Designing a minibinder against a Flavobacterium STAS/SEC14 domain-containing protein

Target, a STAS/SEC14 domain-containing protein from Flavobacterium: MKNNAIVPYATENYLSFLKELKESILHSKLQYSSIDLKLIQEMTYGEVEESIKNAIEICHLVGIESEYHFKKIYVFHVDNNSINIDWRMSKKGFNLVIMQLQKINKKNAIWLWKLADN

Starting binder: QNLLRPGQIPIRRFDIGDFPDVSEAQIKAVIRDVLQEVVAEHGIQPDQLINLEGTDLYREVIRRIRERLRELQ

Predicted complex (target, then binder):
């Protein structure tokens, strides 16, 4: 009980390490990119972002923490010194976004067809 | 690494959920300002920022960005 003063620094470093490890593990599971959605689906960022917001709402409605499936990151593009947003997604998150897209084209139709096989 | 394109540097551990009251334009400006400061302080070129992932300098960039965004909330 009285030894708390010796442990606080070591505990703080360990807690910081665990937080960084958790964040690294979560990030490694988010392998799908909204930038690929834009290129493949010919959609604006706004259209993709609305679909992502709808998918996040689905997570909340079913009681799932959306951070397990979606994370907004900022990406620096060295080529033109611009900063853009990339949403990273789990496989389930990516599929939920595809299911929320308003526009059907050949590529998202093929993906939806594959999902229907499940 | 798997979803990064050539010339992209992710600003990891930094997402919209941390700073809901700060606009995306403000976030982008803070990131740009911090990167410019680090480039100038260390005498490096912007394309050398690719080599910083996982380093103490990259961690310092993230720390500065978060610190400034907290001040904007």
């Amino acid at each position: 009980m009285k030894n708390n003063a010796i442990v606080p620094y070591a505990t703080e470093n360990y807690l910081s390490f665990l937080k960084e490890l958790k964040e690294s593990i979560l990030h490694s599971k988010l392998q799908y990119s909204s930038i690929d959605l834009k290129l493949i689906q010919e959609m604006t960022y706004g259209e993709v972002e609305e679909s992502i917001k709808n998918a996040i709402e689905i997570c909340h409605l079913v009681g799932i923490e959306s951070e397990y499936h979606f994370k907004k990151i900022y990406v620096f593009h060295v080529d033109n010194n611009s900063i853009n947003i990339d949403w990273r997604m789990s496989k389930k998150g990516f599929n939920l976004v595809i299911m929320q897209l308003q526009k059907i084209n050949k590529k998202n139709a093929i993906w939806l067809w594959k999902l229907a096989d499940n | 690494q798997n979803l990064l394109r050539p010339g992209q540097i992710p600003i990891r551990r930094f997402d919209i959920g941390d700073f809901p009251d700060v606009s995306e334009a403000q976030i982008k400006a803070v990131i740009r300002d911090v990167l410019q400061e680090v480039v100038a302080e260390h005498g490096i070129q912007p394309d050398q920022l690719i080599n910083l992932e996982g380093t103490d300098l990259y961690r310092e960039v993230i720390r500065r960005i978060r610190e400034r965004l907290r001040e904007l909330q």

All structures and binding outcomes here are computed predictions, not measurements.

1. Problem: Binder L3 grazes target R88, while binder K28 rests against target Y74, I83 and I85. Do L3E and K28Y leave binding intact? Solution: No, predicted binding is severely impaired, and the starting design remains the parent. No reliable pose emerges. A bulky ring may fit poorly at position 28, but either change could be responsible.

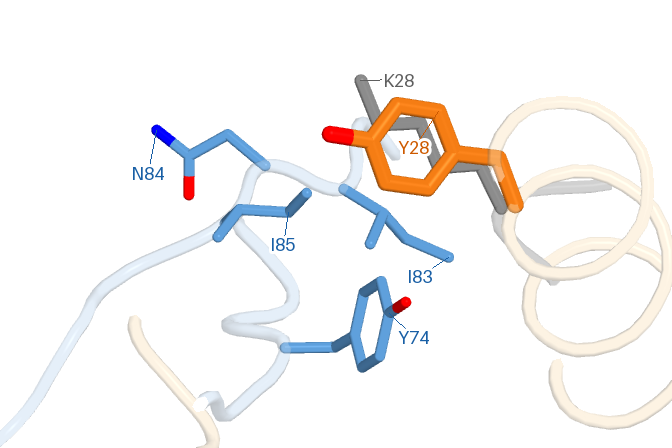
K28Y near target Y74, I83, N84 and I85, with the old side chain gray, the new one orange and target residues blue. In every panel, a dashed line is a polar contact in that particular model; some don't hold up in repeat predictions, and the text doesn't count them.

2. Problem: Binder L35 sits against target F76, and binder R59 brushes target E20. Would you expect L35K and R59P to help engage the target? Solution: No, they should greatly hinder engagement, and both are dropped. The binder cannot be placed with confidence. Lysine puts a charge at a hydrophobic contact and proline tends to break helices, so either could be harmful.

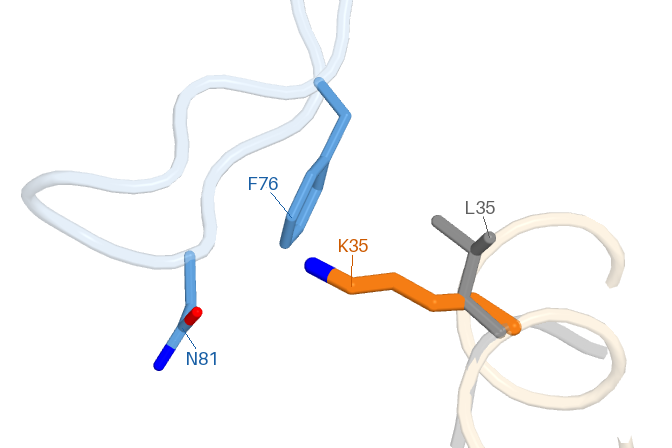
L35K, laid onto the parent's pose, near target F76 and N81.

3. Problem: F14, in the binder's strand, contacts target Y74. Would you expect F14V to destabilise the complex? Solution: Yes, the complex is likely destabilised, so F14 stays. The variant has no dependable pose, but valine is probably too short to replace the aromatic contact.

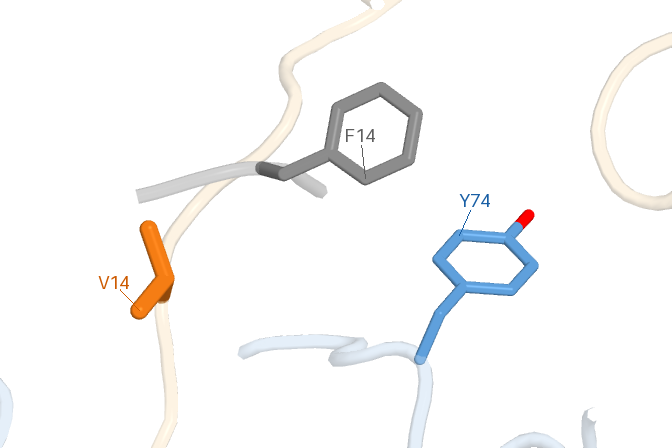
F14V, laid onto the parent's pose, beside target Y74.

4. Problem: Binder G7 and R12 make no lasting target contact. What would you expect from G7A and R12H? Solution: Expect roughly unchanged binding; the parent stands. A7 forms a backbone hydrogen bond with target V78, and H12 meets target I73, yet these added contacts bring no evident benefit.

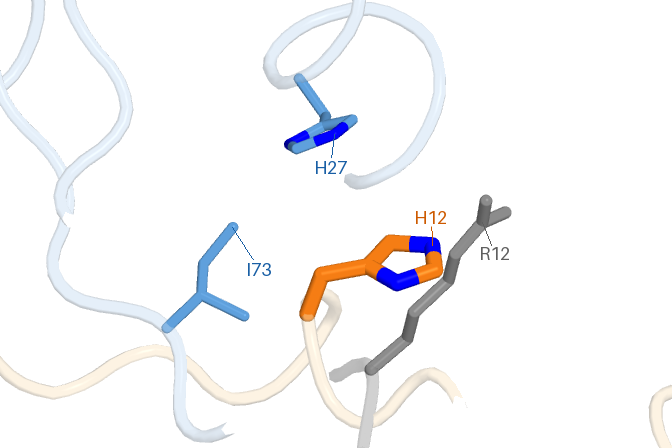
R12H near target H27 and I73.

5. Problem: E24, in the binder's first helix, forms a salt bridge with target K72, touches target I85 and lies near the like-charged target E49. Binder D47, in the second helix, skims target V78. Do E24D and D47Q leave binding intact? Solution: Yes, and predicted binding improves, making this the parent. D24 keeps those neighbours and adds a hydrogen bond to target Y74, while Q47 settles against target V78. The shorter acid may be better placed and the longer, neutral glutamine may suit valine, but their contributions cannot be separated.

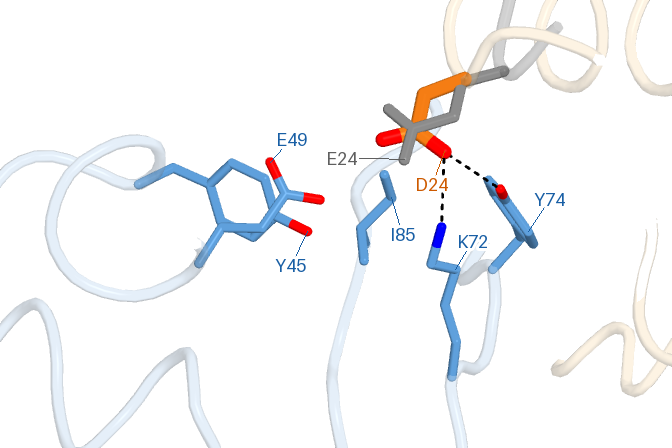
E24D among target Y45, E49, K72, Y74 and I85.

6. Problem: I11, in the binder's strand, lies against target V75 and H77, and binder K28 against target Y74, I83 and I85. Would you expect I11W and K28L to help engagement? Solution: No, they should hinder it, and neither is kept. W11 retains target V75 but loses H77, and L28 trades target I85 for N84. The binder shifts and picks up contacts elsewhere. Tryptophan may be too large here, though it is not tested alone.

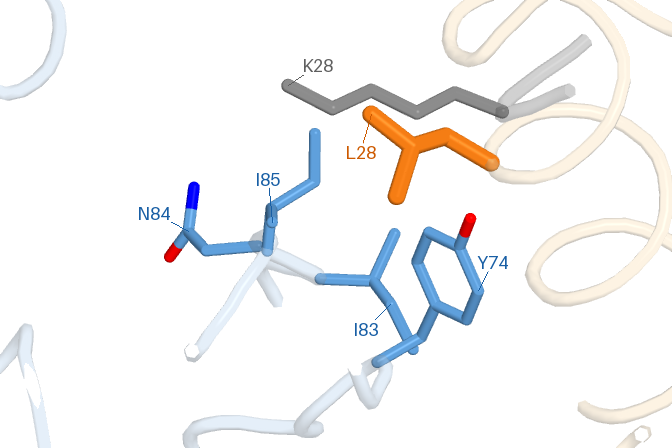
K28L near target Y74, I83, N84 and I85.

7. Problem: Binder R12 now shares a backbone hydrogen bond with target F76, which binder L35 also touches. Would you expect R12V and L35M to destabilise the complex? Solution: No, the complex is likely stabilised, and both changes carry forward. V12 and M35 preserve those contacts. Binder P10 gains a backbone hydrogen bond with target V78, and binder D15 and R32 reach target I73 and I83 respectively, while binder L49 leaves target F76. Valine favours strand geometry and may steady the pairing between the two backbones.

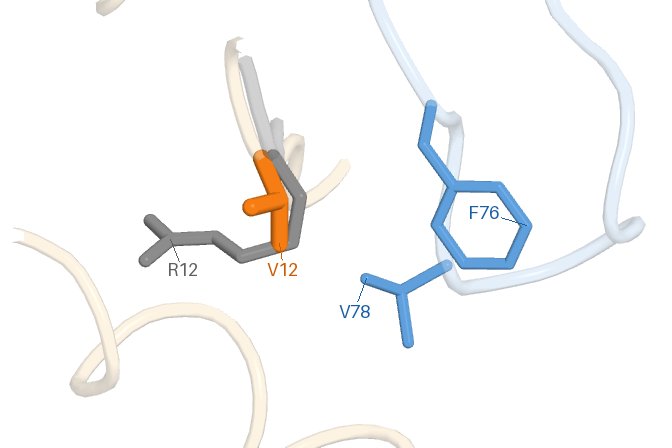
R12V beside target F76 and V78.

8. Problem: In the binder's first helix, I31 contacts target Y74 and I83, and M35 contacts target F76. What would you expect from I31T and M35V? Solution: Expect much weaker binding, so both are discarded. T31 keeps target I83 but loses Y74, while V35 still reaches target F76. Smaller side chains, one of them polar, probably cover this hydrophobic surface less well, though neither change is isolated.

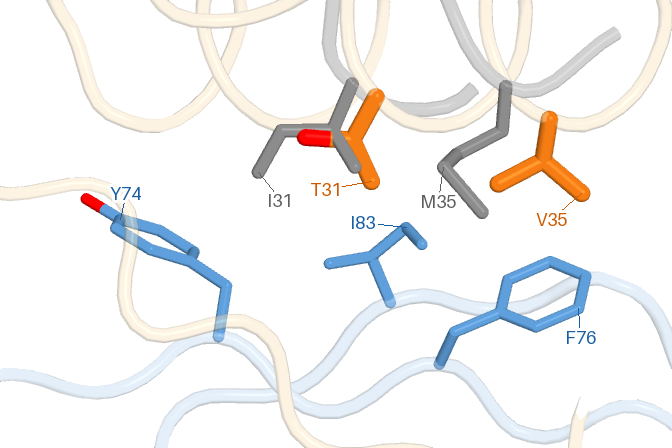
I31T and M35V near target Y74, F76 and I83.

9. Problem: Binder M35 leans on target F76. Does the reversion M35L leave binding intact? Solution: Yes, predicted binding is essentially untouched, and the parent keeps M35. L35 makes the same contact, and binder V12 also nestles against target F76. Since either hydrophobic residue serves, R12V probably supplies the gain in round 7.

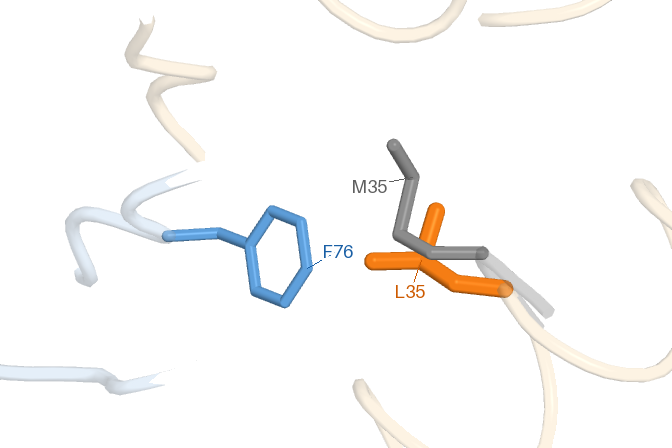
M35L beside target F76.

10. Problem: N2 and R5, in the binder's N-terminal loop, have no persistent target contact in this parent. Would you expect N2K and R5S to help engagement? Solution: No, modelled engagement seems unaffected, and neither is adopted. K2 and S5 likewise find no steady partner, which probably explains the indifference.

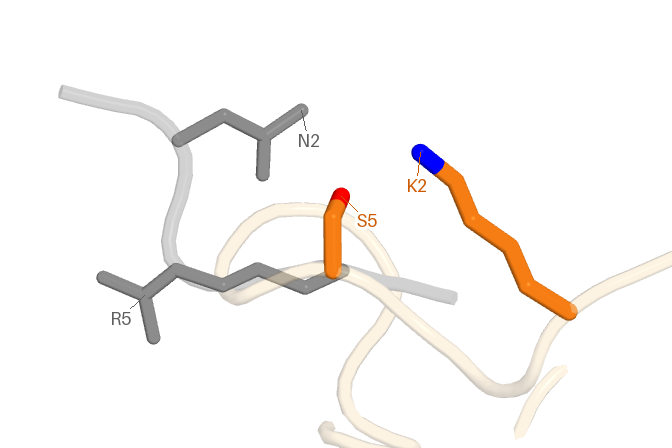
N2K and R5S, with the parent laid onto the new pose and no target residue close enough to draw.

11. Problem: Binder P10 hydrogen-bonds backbone to backbone with target V78, and binder K28 lies across target Y74, I83 and I85. Would you expect P10D and K28W to destabilise the complex? Solution: Yes, it is likely destabilised severely, and the parent stands. D10 keeps the bond but presses against the like-charged target D79. W28 contacts target Y74, V75, F76 and I83. The pose shifts, and binder F14, D24 and I31 each lose some packing. Charge repulsion, crowding by tryptophan, or both may be responsible.

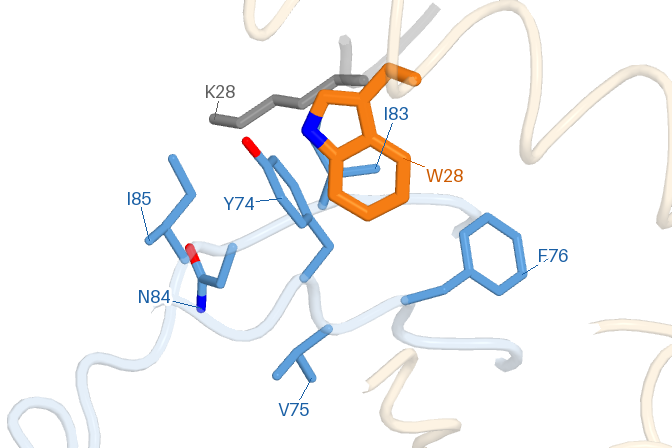
K28W among target Y74, V75, F76, I83, N84 and I85.

12. Problem: Binder K28 still touches target Y74, I83 and I85. What would you expect from K28V alone? Solution: Expect about the same binding; K28 is retained. V28 holds target Y74 and I83 but loses I85. Lysine's charge thus seems dispensable, and its role may be to offer a modest hydrocarbon surface.

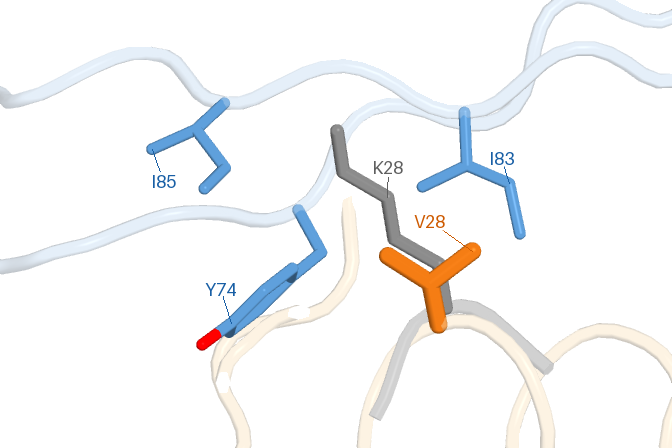
K28V near target Y74, I83 and I85.

13. Problem: Binder loop residue I9 now rests on target D79. Does I9V leave binding intact? Solution: Yes, computed binding hardly moves, and I9 stays. The shorter valine makes no regular target contact, suggesting that this meeting of a hydrophobic side chain and an acid contributes little.

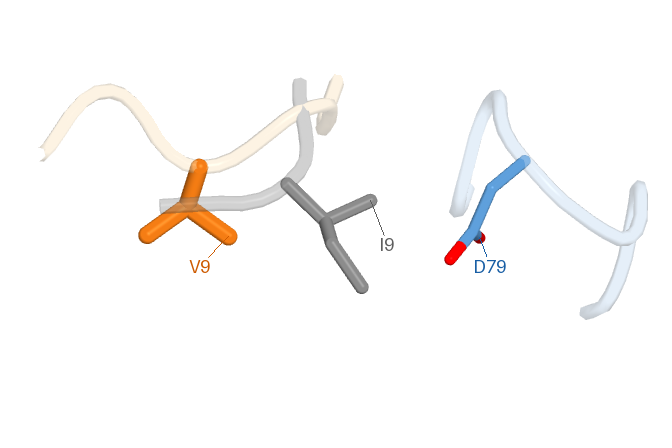
I9V near target D79.

14. Problem: Binder R5 has no stable target partner in the parent. Would you expect R5K to help engagement? Solution: No, predicted engagement stays level, and the change is set aside. K5 also lacks a partner, so exchanging one positive side chain for another presumably matters little.

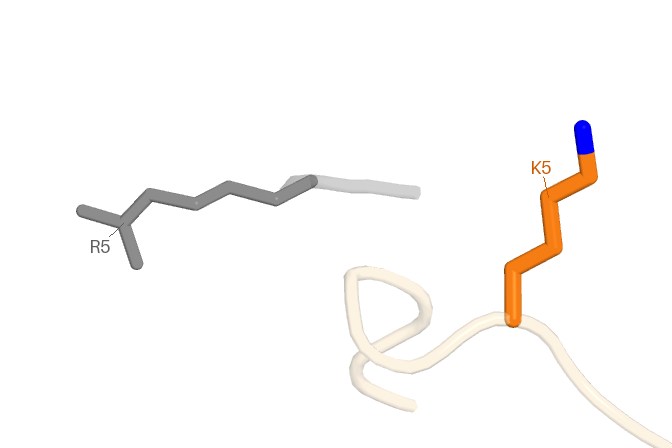
R5K, with the parent laid onto the new pose and no target residue within drawing range.

15. Problem: P46, in the binder's second helix, only just reaches target V78. Would you expect P46Q to destabilise the complex? Solution: No, the complex is likely stabilised, and this variant becomes the parent. Q46 hydrogen-bonds to target N81 and to the backbone of target V78. Its amide offers polar groups that proline's ring lacks, which probably explains the gain.

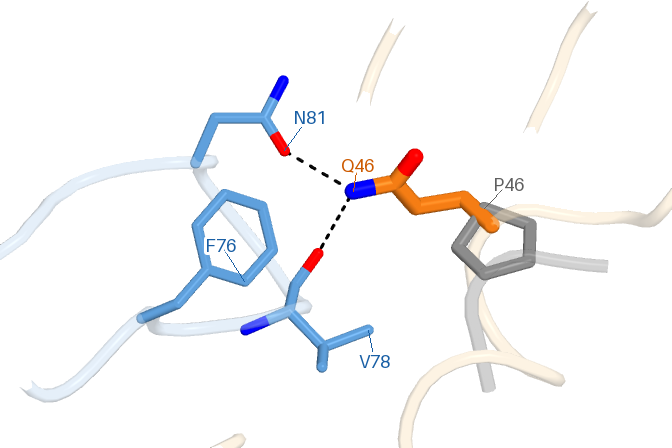
P46Q near target F76, V78 and N81.

16. Problem: I50, in the binder's second helix, sits against target V78. What would you expect from I50V? Solution: Expect roughly unchanged binding, so I50 remains. V50 still contacts target V78, suggesting that isoleucine's extra carbon is unnecessary.

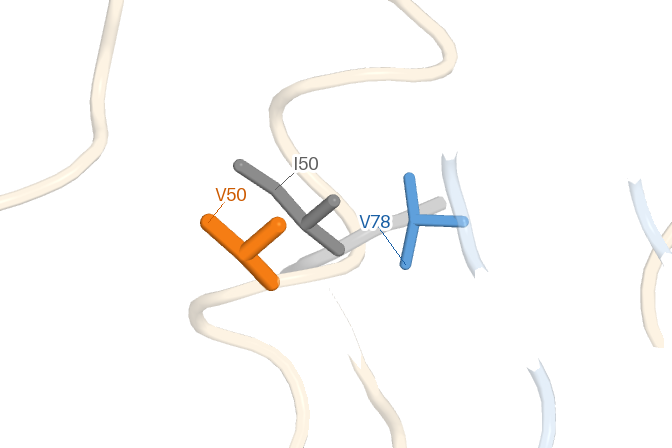
I50V beside target V78.

The best design carries R12V, E24D, L35M, P46Q and D47Q, and is predicted to bind far better than the starting binder.

Final binder: QNLLRPGQIPIVRFDIGDFPDVSDAQIKAVIRDVMQEVVAEHGIQQQQLINLEGTDLYREVIRRIRERLRELQ

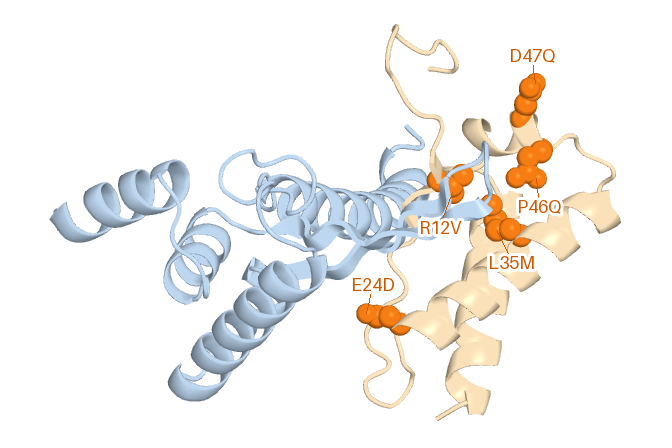
The final complex, with the target pale blue, the binder pale orange and side chains that differ from the start as orange spheres.

The predictions favour a binder that pairs with the target's strand and covers the hydrophobic side chains around it. Binder P10, V12 and F14 make backbone hydrogen bonds with target V78, F76 and Y74 respectively. A strand-forming residue appears to suit position 12, and phenylalanine is preferred over valine at 14.

The binder's first helix covers target Y74, F76, I83 and I85. Here the predictions favour isoleucine at 31, leucine or methionine at 35, and lysine or valine at 28. In the second helix, isoleucine or valine at 50 suits target V78. Polar contacts complete the interface: binder D24, favoured together with Q47, links target K72 and Y74, while binder Q46 bonds to target V78 and N81. The changes tried at binder positions 2, 5 and 9 matter little.

The predictions caution against large rings at binder positions 11 and 28, an acid facing target D79, smaller or more polar residues at binder positions 31 and 35, and proline in the binder's third helix. Each of these warnings comes from paired changes, so the blame on any single one remains an inference.